The target is the putative export-related chaperone CsaA from bacteria.

Target sequence: MFCSGRRPTAPGGGMQTISWNEFELVELRTGTVLDVQEFPQARTPAYIITVDFGDEIGVKKTSARVTHLYSRESLVGRQVLGVVNFPPRQIGPVRSEFLLTGFVQGDGSVVLAVPERPVANGLKLA

Starting binder sequence: QNYKNLSEEEAVKISNGKADIIEEKIDNGEFKSSEDFIKFASEAYELIKEIFLQLGLEYYKDYYADILLELYRKFQQ

Here is the predicted structure of the unmutated complex.
């Protein structure tokens, strides 16, 4: 008991636990950015990003709101981490085929999650 | 209404404008309830769908559905 006479607060926003199997269902894979295009149709500033996830998974396209910290040129050739097993989503003229992962900062900018060193494309995060 | 003469760019501008109006109303506290929001947003969405249907660009409908859902989540905060 933390404090005498004080009842515990009901759990309300605590972090839900998951199983190992639930973790393994997410196909988070390494890839290399091949191409980055402007997305002028986007309501919120975004790029159209094409990533090579290796021979098994292939090349996939997405839109991503990463224009604040990254130029198109700084992204090409960069390795990234993507979730590749969501159903595709249509985002205007763009068929979004993966989730580009990153960290949303307090000002709304996104810092990409990346492999710490060069690795092969298509490696699964474990 | 006849929207067939709109360019894709014009249709996107109109549709983003509807979303901007809805977001401004959220920010100003102008929606009285979820029902009020849903009615307003549904009218906007029906217009957006018709515009892109007439242009043969129906794939935009899901995009704007997602935008309006995101705005609903913002309203609920």
């Amino acid at each position: 008991m933390f404090c005498s006479g004080r009842r515990p607060t009901a759990p309300g926003g605590g972090m839900q636990t998951i199983s190992w199997n639930e973790f393994e269902l997410v196909e988070l894979r390494t890839g290399t950015v091949l191409d980055v295009q402007e997305f002028p149709q986007a309501r919120t500033p975004a790029y159209i990003i094409t990533v090579d996830f290796g021979d098994e998974i292939g090349v996939k396209k997405t839109s991503a709101r990463v224009t604040h910290l990254y130029s198109r040129e700084s992204l090409v050739g960069r390795q990234v981490l993507g979730v590749v097993n969501f159903p595709p989503r249509q985002i205007g003229p763009v068929r979004s085929e993966f989730l580009l992962t990153g960290f949303v900062q307090g000002d709304g900018s996104v810092v990409l999650a990346v492999p710490e060193r060069p690795v092969a494309n298509g490696l699964k995060l474990a | 209404q006849n929207y067939k003469n709109l360019s894709e760019e014009e249709a996107v501008k109109i549709s983003n404008g509807k979303a901007d109006i809805i977001e401004e109303k959220i920010d100003n506290g102008e929606f009285k309830s979820s029902e009020d929001f849903i009615k307003f947003a549904s009218e906007a969405y029906e217009l957006i769908k018709e515009i892109f249907l007439q242009l043969g660009l129906e794939y935009y409908k899901d995009y704007y559905a997602d935008i309006l859902l995101e705005l609903y989540r913002k309203f609920q905060q």

None of these binders has been made or tested, so every structure and binding effect below is a prediction.

## Candidate 1

E23R, Y60F, D66P and I67Q presumably make the binder far inferior to its parent, the best design so far, which here is the starting sequence. No reliable complex is predicted. In the parent, binder E23 and D66 form salt bridges with target R43 and R89, Y60 rests against target Q41, G92 and P93, and I67 against target R43. Charge reversal beside an arginine and a proline within helix 3 are both plausible causes.

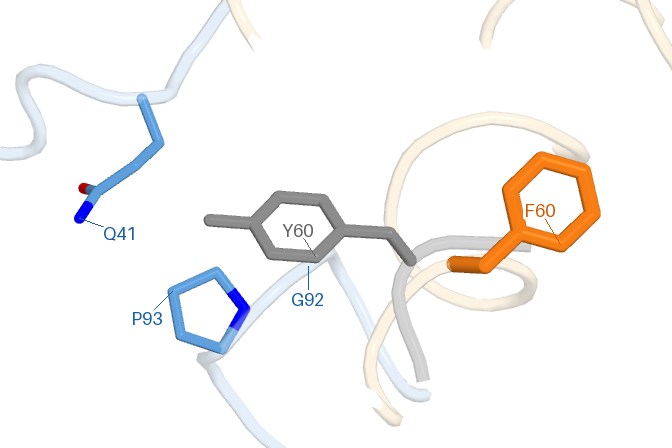
Y60F overlaid on the parent's pose near target Q41, G92 and P93, with the old side chain gray, the new one orange and target residues blue. Here and below, any dashes link polar atoms that lie close in one sampled model; a bond that most other predictions lack is treated as absent in the text.

## Candidate 2

Y60F, D62N, I67M and L71M are predicted to be very unfavorable for binding, and the binder's placement is uncertain. Y60 loses its hydroxyl, and the branched I67 beside target R43 becomes a flexible methionine. D62 and L71 only graze target Q90 and R43 in the parent, so positions 60 and 67 are likelier suspects, though neither is tested alone.

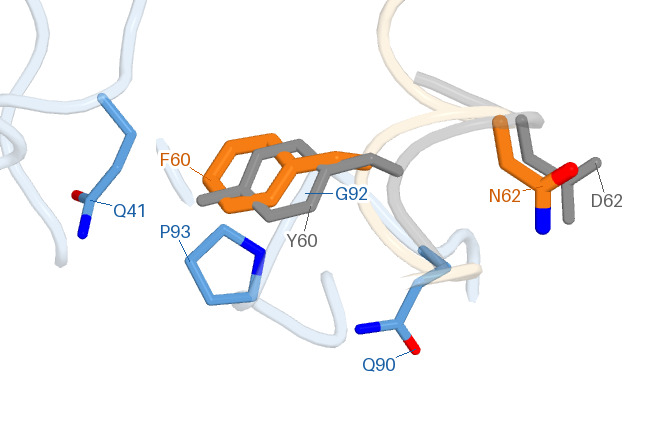
Y60F and D62N overlaid on the parent's pose, with target Q41, Q90, G92 and P93.

## Candidate 3

N16H with G17S is a predicted gain for binding. In helix 1, N16 simply lies against target R43. H16 keeps that contact and adds a hydrogen bond to the backbone of target Q41, which may anchor the loop. Position 17 has no lasting target contact, although replacing glycine could stabilize the helix. Both mutations carry forward.

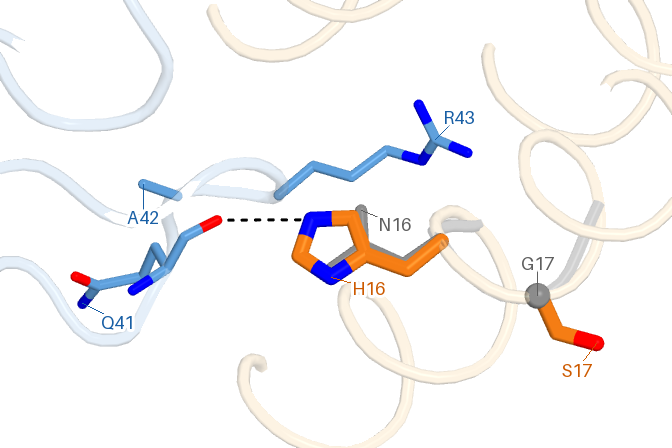
N16H and G17S beside target Q41, A42 and R43, with the old binder overlaid on the new pose.

## Candidate 4

Following S17T, K39E, D62E and Y64A, the binder is expected to hold the target less tightly. Of these, only the longer E62 engages the target, settling against Q90. Binder E8 and Y63 gain hydrogen bonds to target Q41, but Y60 leaves target G92 and P93, and Y63 loses its bond to the target R43 backbone. The new contacts apparently do not compensate, and the parent stays.

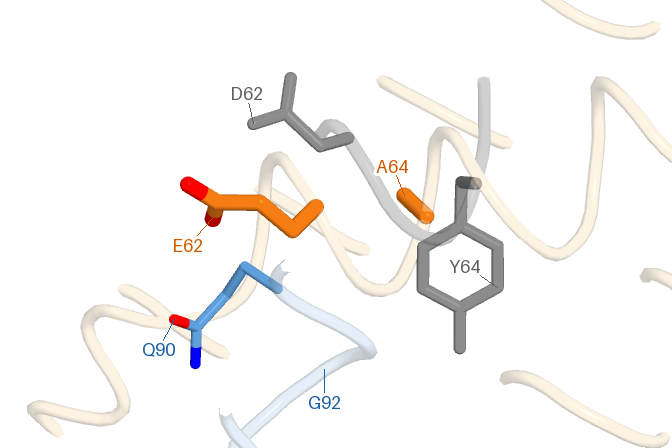
D62E and Y64A with target Q90 and G92.

## Candidate 5

Under Y63R, predicted binding is severely impaired, and no dependable pose emerges. In helix 3, Y63 covers target I91 and G92 and hydrogen-bonds to the target R43 backbone. Arginine probably fares badly because it brings positive charge to a partly nonpolar patch flanked by the target's own arginines.

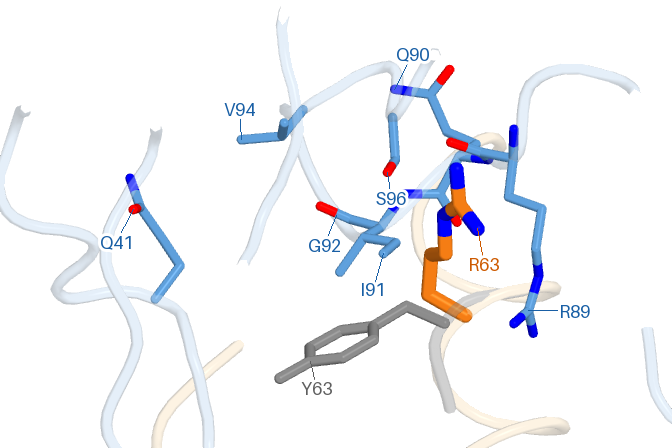
Y63R overlaid on the parent's pose, among target residues including Q41, R89, I91 and G92.

## Candidate 6

The Y63M variant is computed to enhance affinity. Methionine gives up tyrosine's hydrogen bond to the target R43 backbone, keeps contact with target I91 and G92, and also reaches target Q41. A flexible, nonpolar side chain seems to fit between the two target segments better than a rigid ring. This variant becomes the parent.

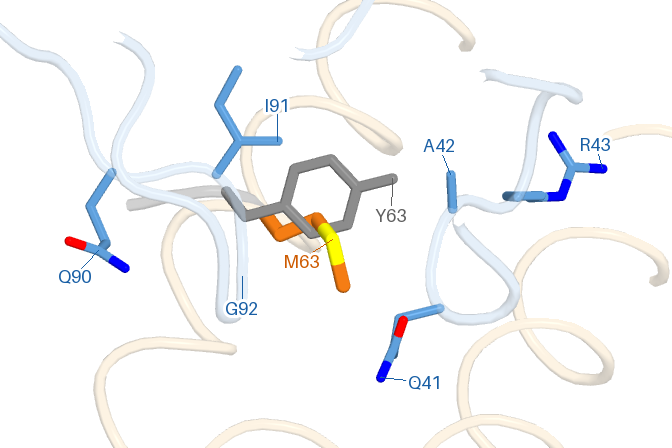
Y63M with target Q41, A42, R43, Q90, I91 and G92.

## Candidate 7

S7T, H16N, M63Y and Q76N presumably leave the binder much weaker than the parent. Position 16 loses its hydrogen bonds to the backbone of target Q41 and R43, while position 63 trades its Q41 contact for a bond to the R43 backbone. Binder A19 and Y59 gain contacts with target R43 and Q90. Positions 7 and 76 stay off the interface, so the reversions at 16 and 63 are the likely cause.

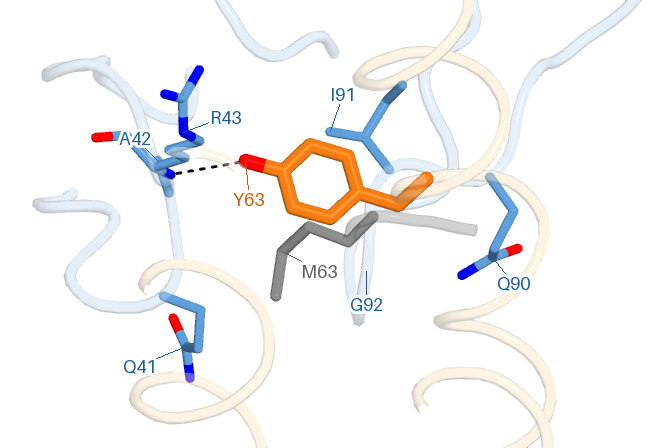
M63Y with target Q41, A42, R43, Q90, I91 and G92.

## Candidate 8

E46D with M63Y is modelled as unfavorable for binding. Position 46, in helix 2, makes no stable target contact. Tyrosine again bonds to the target R43 backbone at the expense of the Q41 contact, and binder Y59 picks up target Q90. The loss is smaller than in candidate 7, which is consistent with H16 being useful.

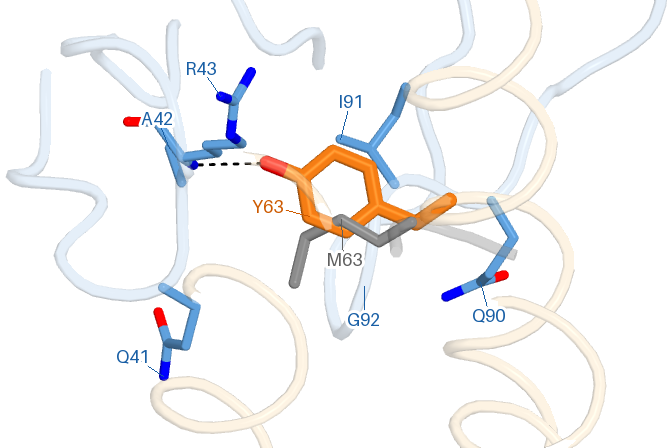
M63Y beside target Q41 to R43 and Q90 to G92.

## Candidate 9

Y64L with R73Q is an expected gain for binding. Neither helix 3 position has a persistent target contact before or after, but the backbone of binder A19 regains a hydrogen bond to target R43. The effect may be indirect, through helix packing or reduced positive charge. Both mutations join the parent.

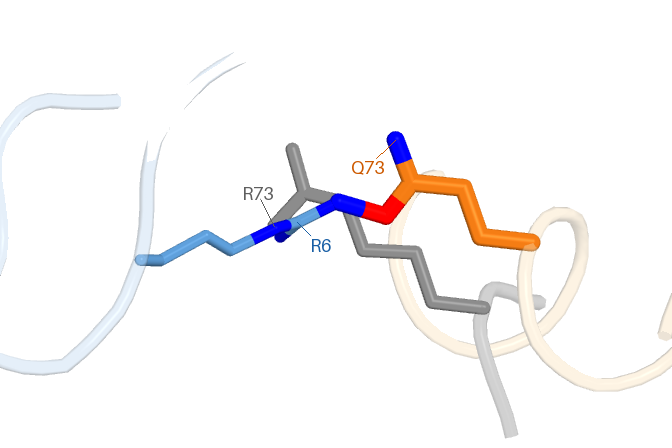
R73Q with target R6.

## Candidate 10

Following L71Y, the binder is predicted to bind far less tightly. L71 only brushes target R43, whereas tyrosine hydrogen-bonds to it, and binder Y59 gains contact with target Q90. However, binder H16 and A19 both lose hydrogen bonds to R43. The larger ring probably disturbs the way helix 1 holds this arginine, so the parent keeps leucine.

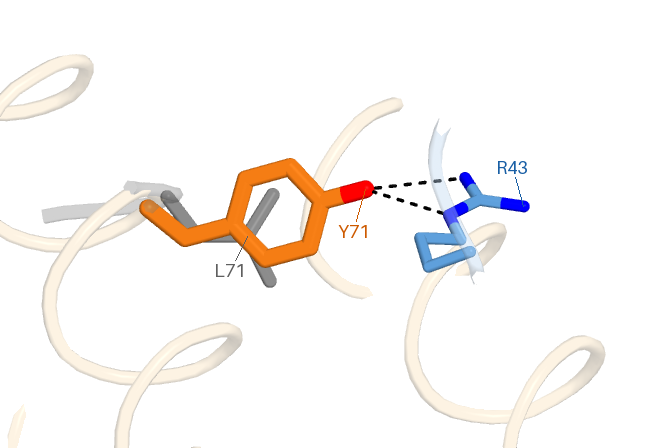
L71Y with target R43.

## Candidate 11

With M63Q, modelled binding is impaired. In the parent, M63 nestles among target F39, Q41, I91 and G92. Glutamine hydrogen-bonds to the Q41 backbone and still touches I91, but loses F39 and G92. Since the two side chains are similar in length, the site appears to value nonpolar contact over a hydrogen bond.

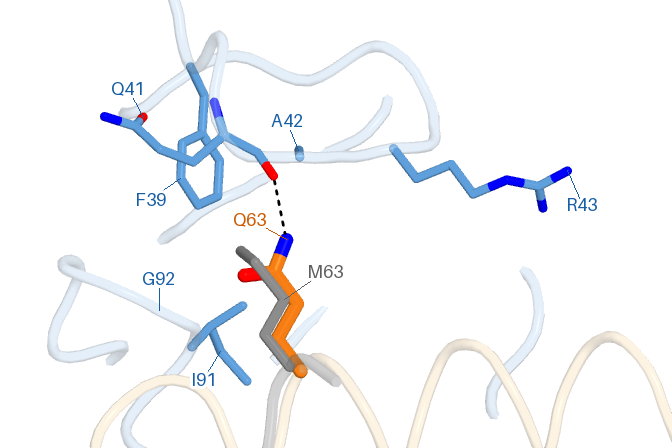
M63Q with target F39, Q41, A42, R43, I91 and G92.

## Candidate 12

The variant with Y60T, D62T, E70M and Q73W is predicted to reduce affinity sharply, and its pose is unresolved. It removes the Y60 ring from target Q41, G92 and P93, along with the E70 carboxylate that pairs with target R65. Either could account for the result, since D62 is marginal to the interface and Q73 lies outside it.

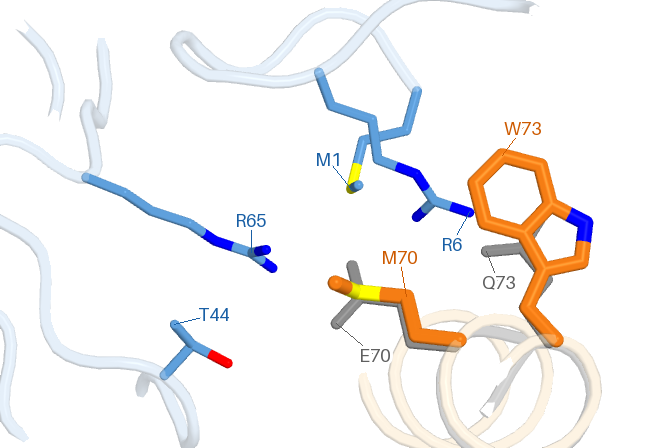
E70M and Q73W overlaid on the parent's pose, with target M1, R6, T44 and R65.

## Candidate 13

A19V presumably makes the binder far inferior to the parent. Valine still touches target R43, but position 19 loses its backbone hydrogen bond to that residue. Binder H16 also loses its bond to the R43 backbone, and M63 pulls away from target F39 and Q41, while Y59 gains target Q90. There seems to be too little room beside R43 for a branched side chain.

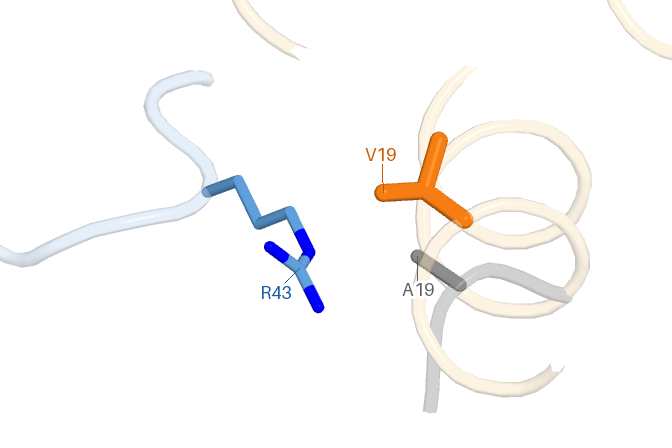
A19V with target R43.

## Candidate 14

S34A with Q76N is computed to be neutral for binding. The positions, in helix 2 and at the end of helix 3, have no regular contact with the target in either design. The parent is unchanged.

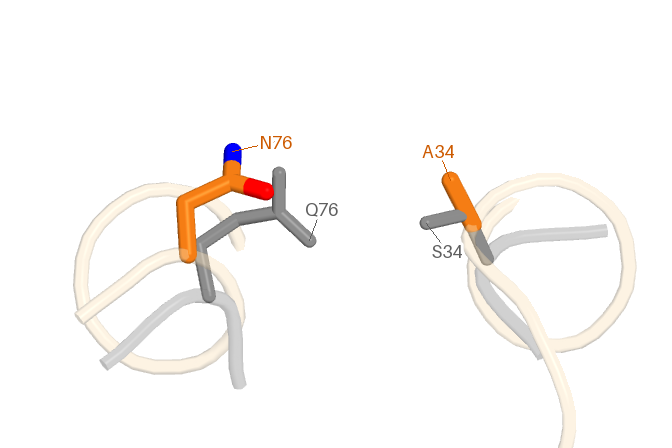
S34A and Q76N, with no target residue close enough to draw.

## Candidate 15

Y60I with I67D is a large predicted loss for binding. I60 fails to keep the tyrosine's contacts with target Q41, G92 and P93. D67 still lies against target R43 but forms no salt bridge, so its charge may be poorly compensated. Binder M63 shifts from target I91 to A42, and A19 loses its hydrogen bond to R43. Either mutation could be responsible.

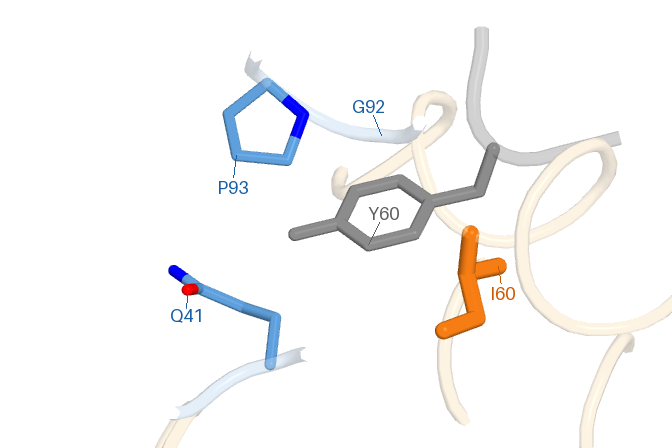
Y60I with target Q41, G92 and P93.

## Candidate 16

Following E46D, the binder is expected to bind about as tightly as the parent, which is retained. The side chain shortens, keeps its charge and stays off the interface. This points to M63Y as the source of the loss in candidate 8.

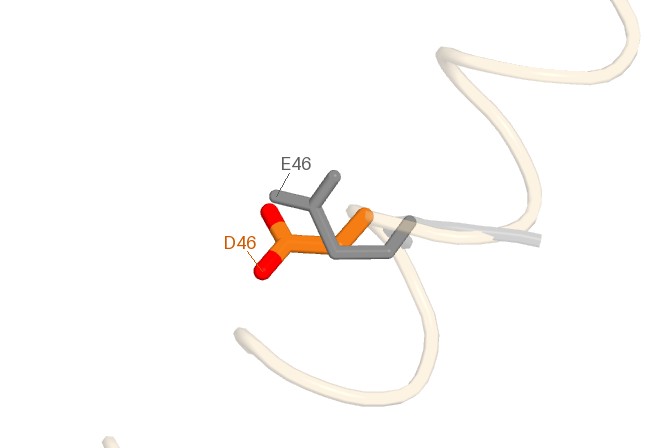
E46D, with no target residue close enough to draw.

## Candidate 17

Under N5G, K49L, K61F and Q76N, predicted binding is improved. None of these positions holds a contact with the target. Elsewhere, binder H16 reaches target A42 and Y59 forms a backbone-to-backbone hydrogen bond with target G92, while M63 leaves G92. Replacing two lysines with nonpolar residues might adjust helix packing or suit this arginine-rich site, but the contacts do not identify a cause. All four carry forward.

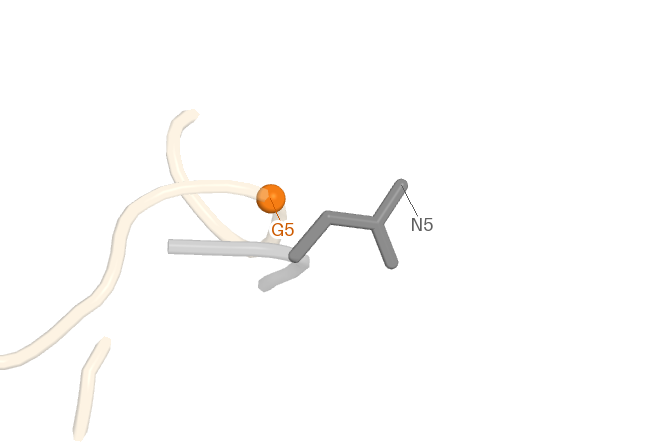
N5G, with no target residue close enough to draw.

## Candidate 18

The D20Y, E23R, D66E and I67L variant is modelled as strongly affinity-reducing, with no trustworthy pose. D20 and E23 both form salt bridges with target R43 in the parent, and exchanging them for a ring and a positive charge is the likeliest problem. D66E and I67L are milder changes beside target R89 and R43, but their effects cannot be separated out.

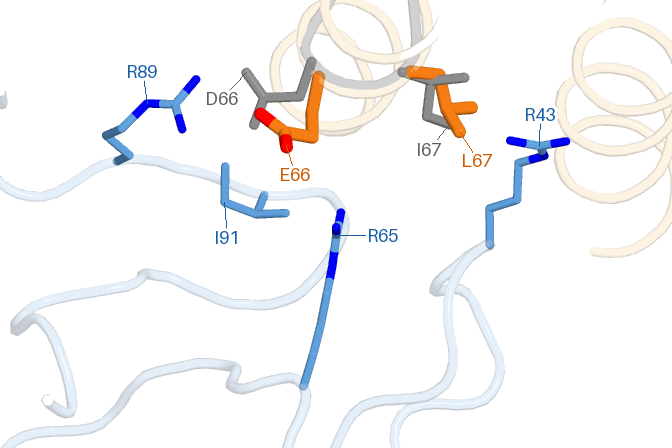
D66E and I67L overlaid on the parent's pose, with target R43, R65, R89 and I91.

## What the target favors

The best design is candidate 17, which carries N5G, N16H, G17S, K49L, K61F, Y63M, Y64L, R73Q and Q76N. It is predicted to bind far better than the starting binder, with a confidently modelled interface.

Final binder sequence: QNYKGLSEEEAVKISHSKADIIEEKIDNGEFKSSEDFIKFASEAYELILEIFLQLGLEYYFDMLADILLELYQKFNQ

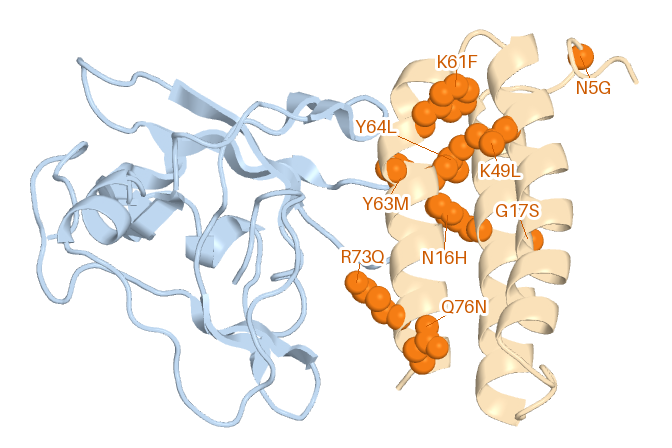
The whole final complex, with the target pale blue, the binder pale orange and side chains that differ from the start as orange spheres.

The predictions favor a binder that surrounds target R43. Binder D20 and E23 supply negative charge, H16 hydrogen-bonds to the backbone of target Q41 and R43, and a small A19 and nonpolar I67 lie alongside the arginine. Binder D66 and E70 pair with target R89 and R65. The case for these acids and I67 rests on their contacts and on combined mutations only.

Between the target's two contact segments, the predictions favor a flexible, nonpolar M63 against F39, Q41 and I91, ahead of tyrosine, glutamine and especially arginine. Binder Y59 and Y60 cover target G92 and P93, and Y60 and V12 touch target Q41. Every candidate that replaces Y60 is predicted to bind far worse, though each has other mutations too.

The models argue against extra bulk at binder positions 19 and 71, positive charge facing the target's arginines, and new hydrogen bonds that come at the cost of close packing or the existing hold on R43.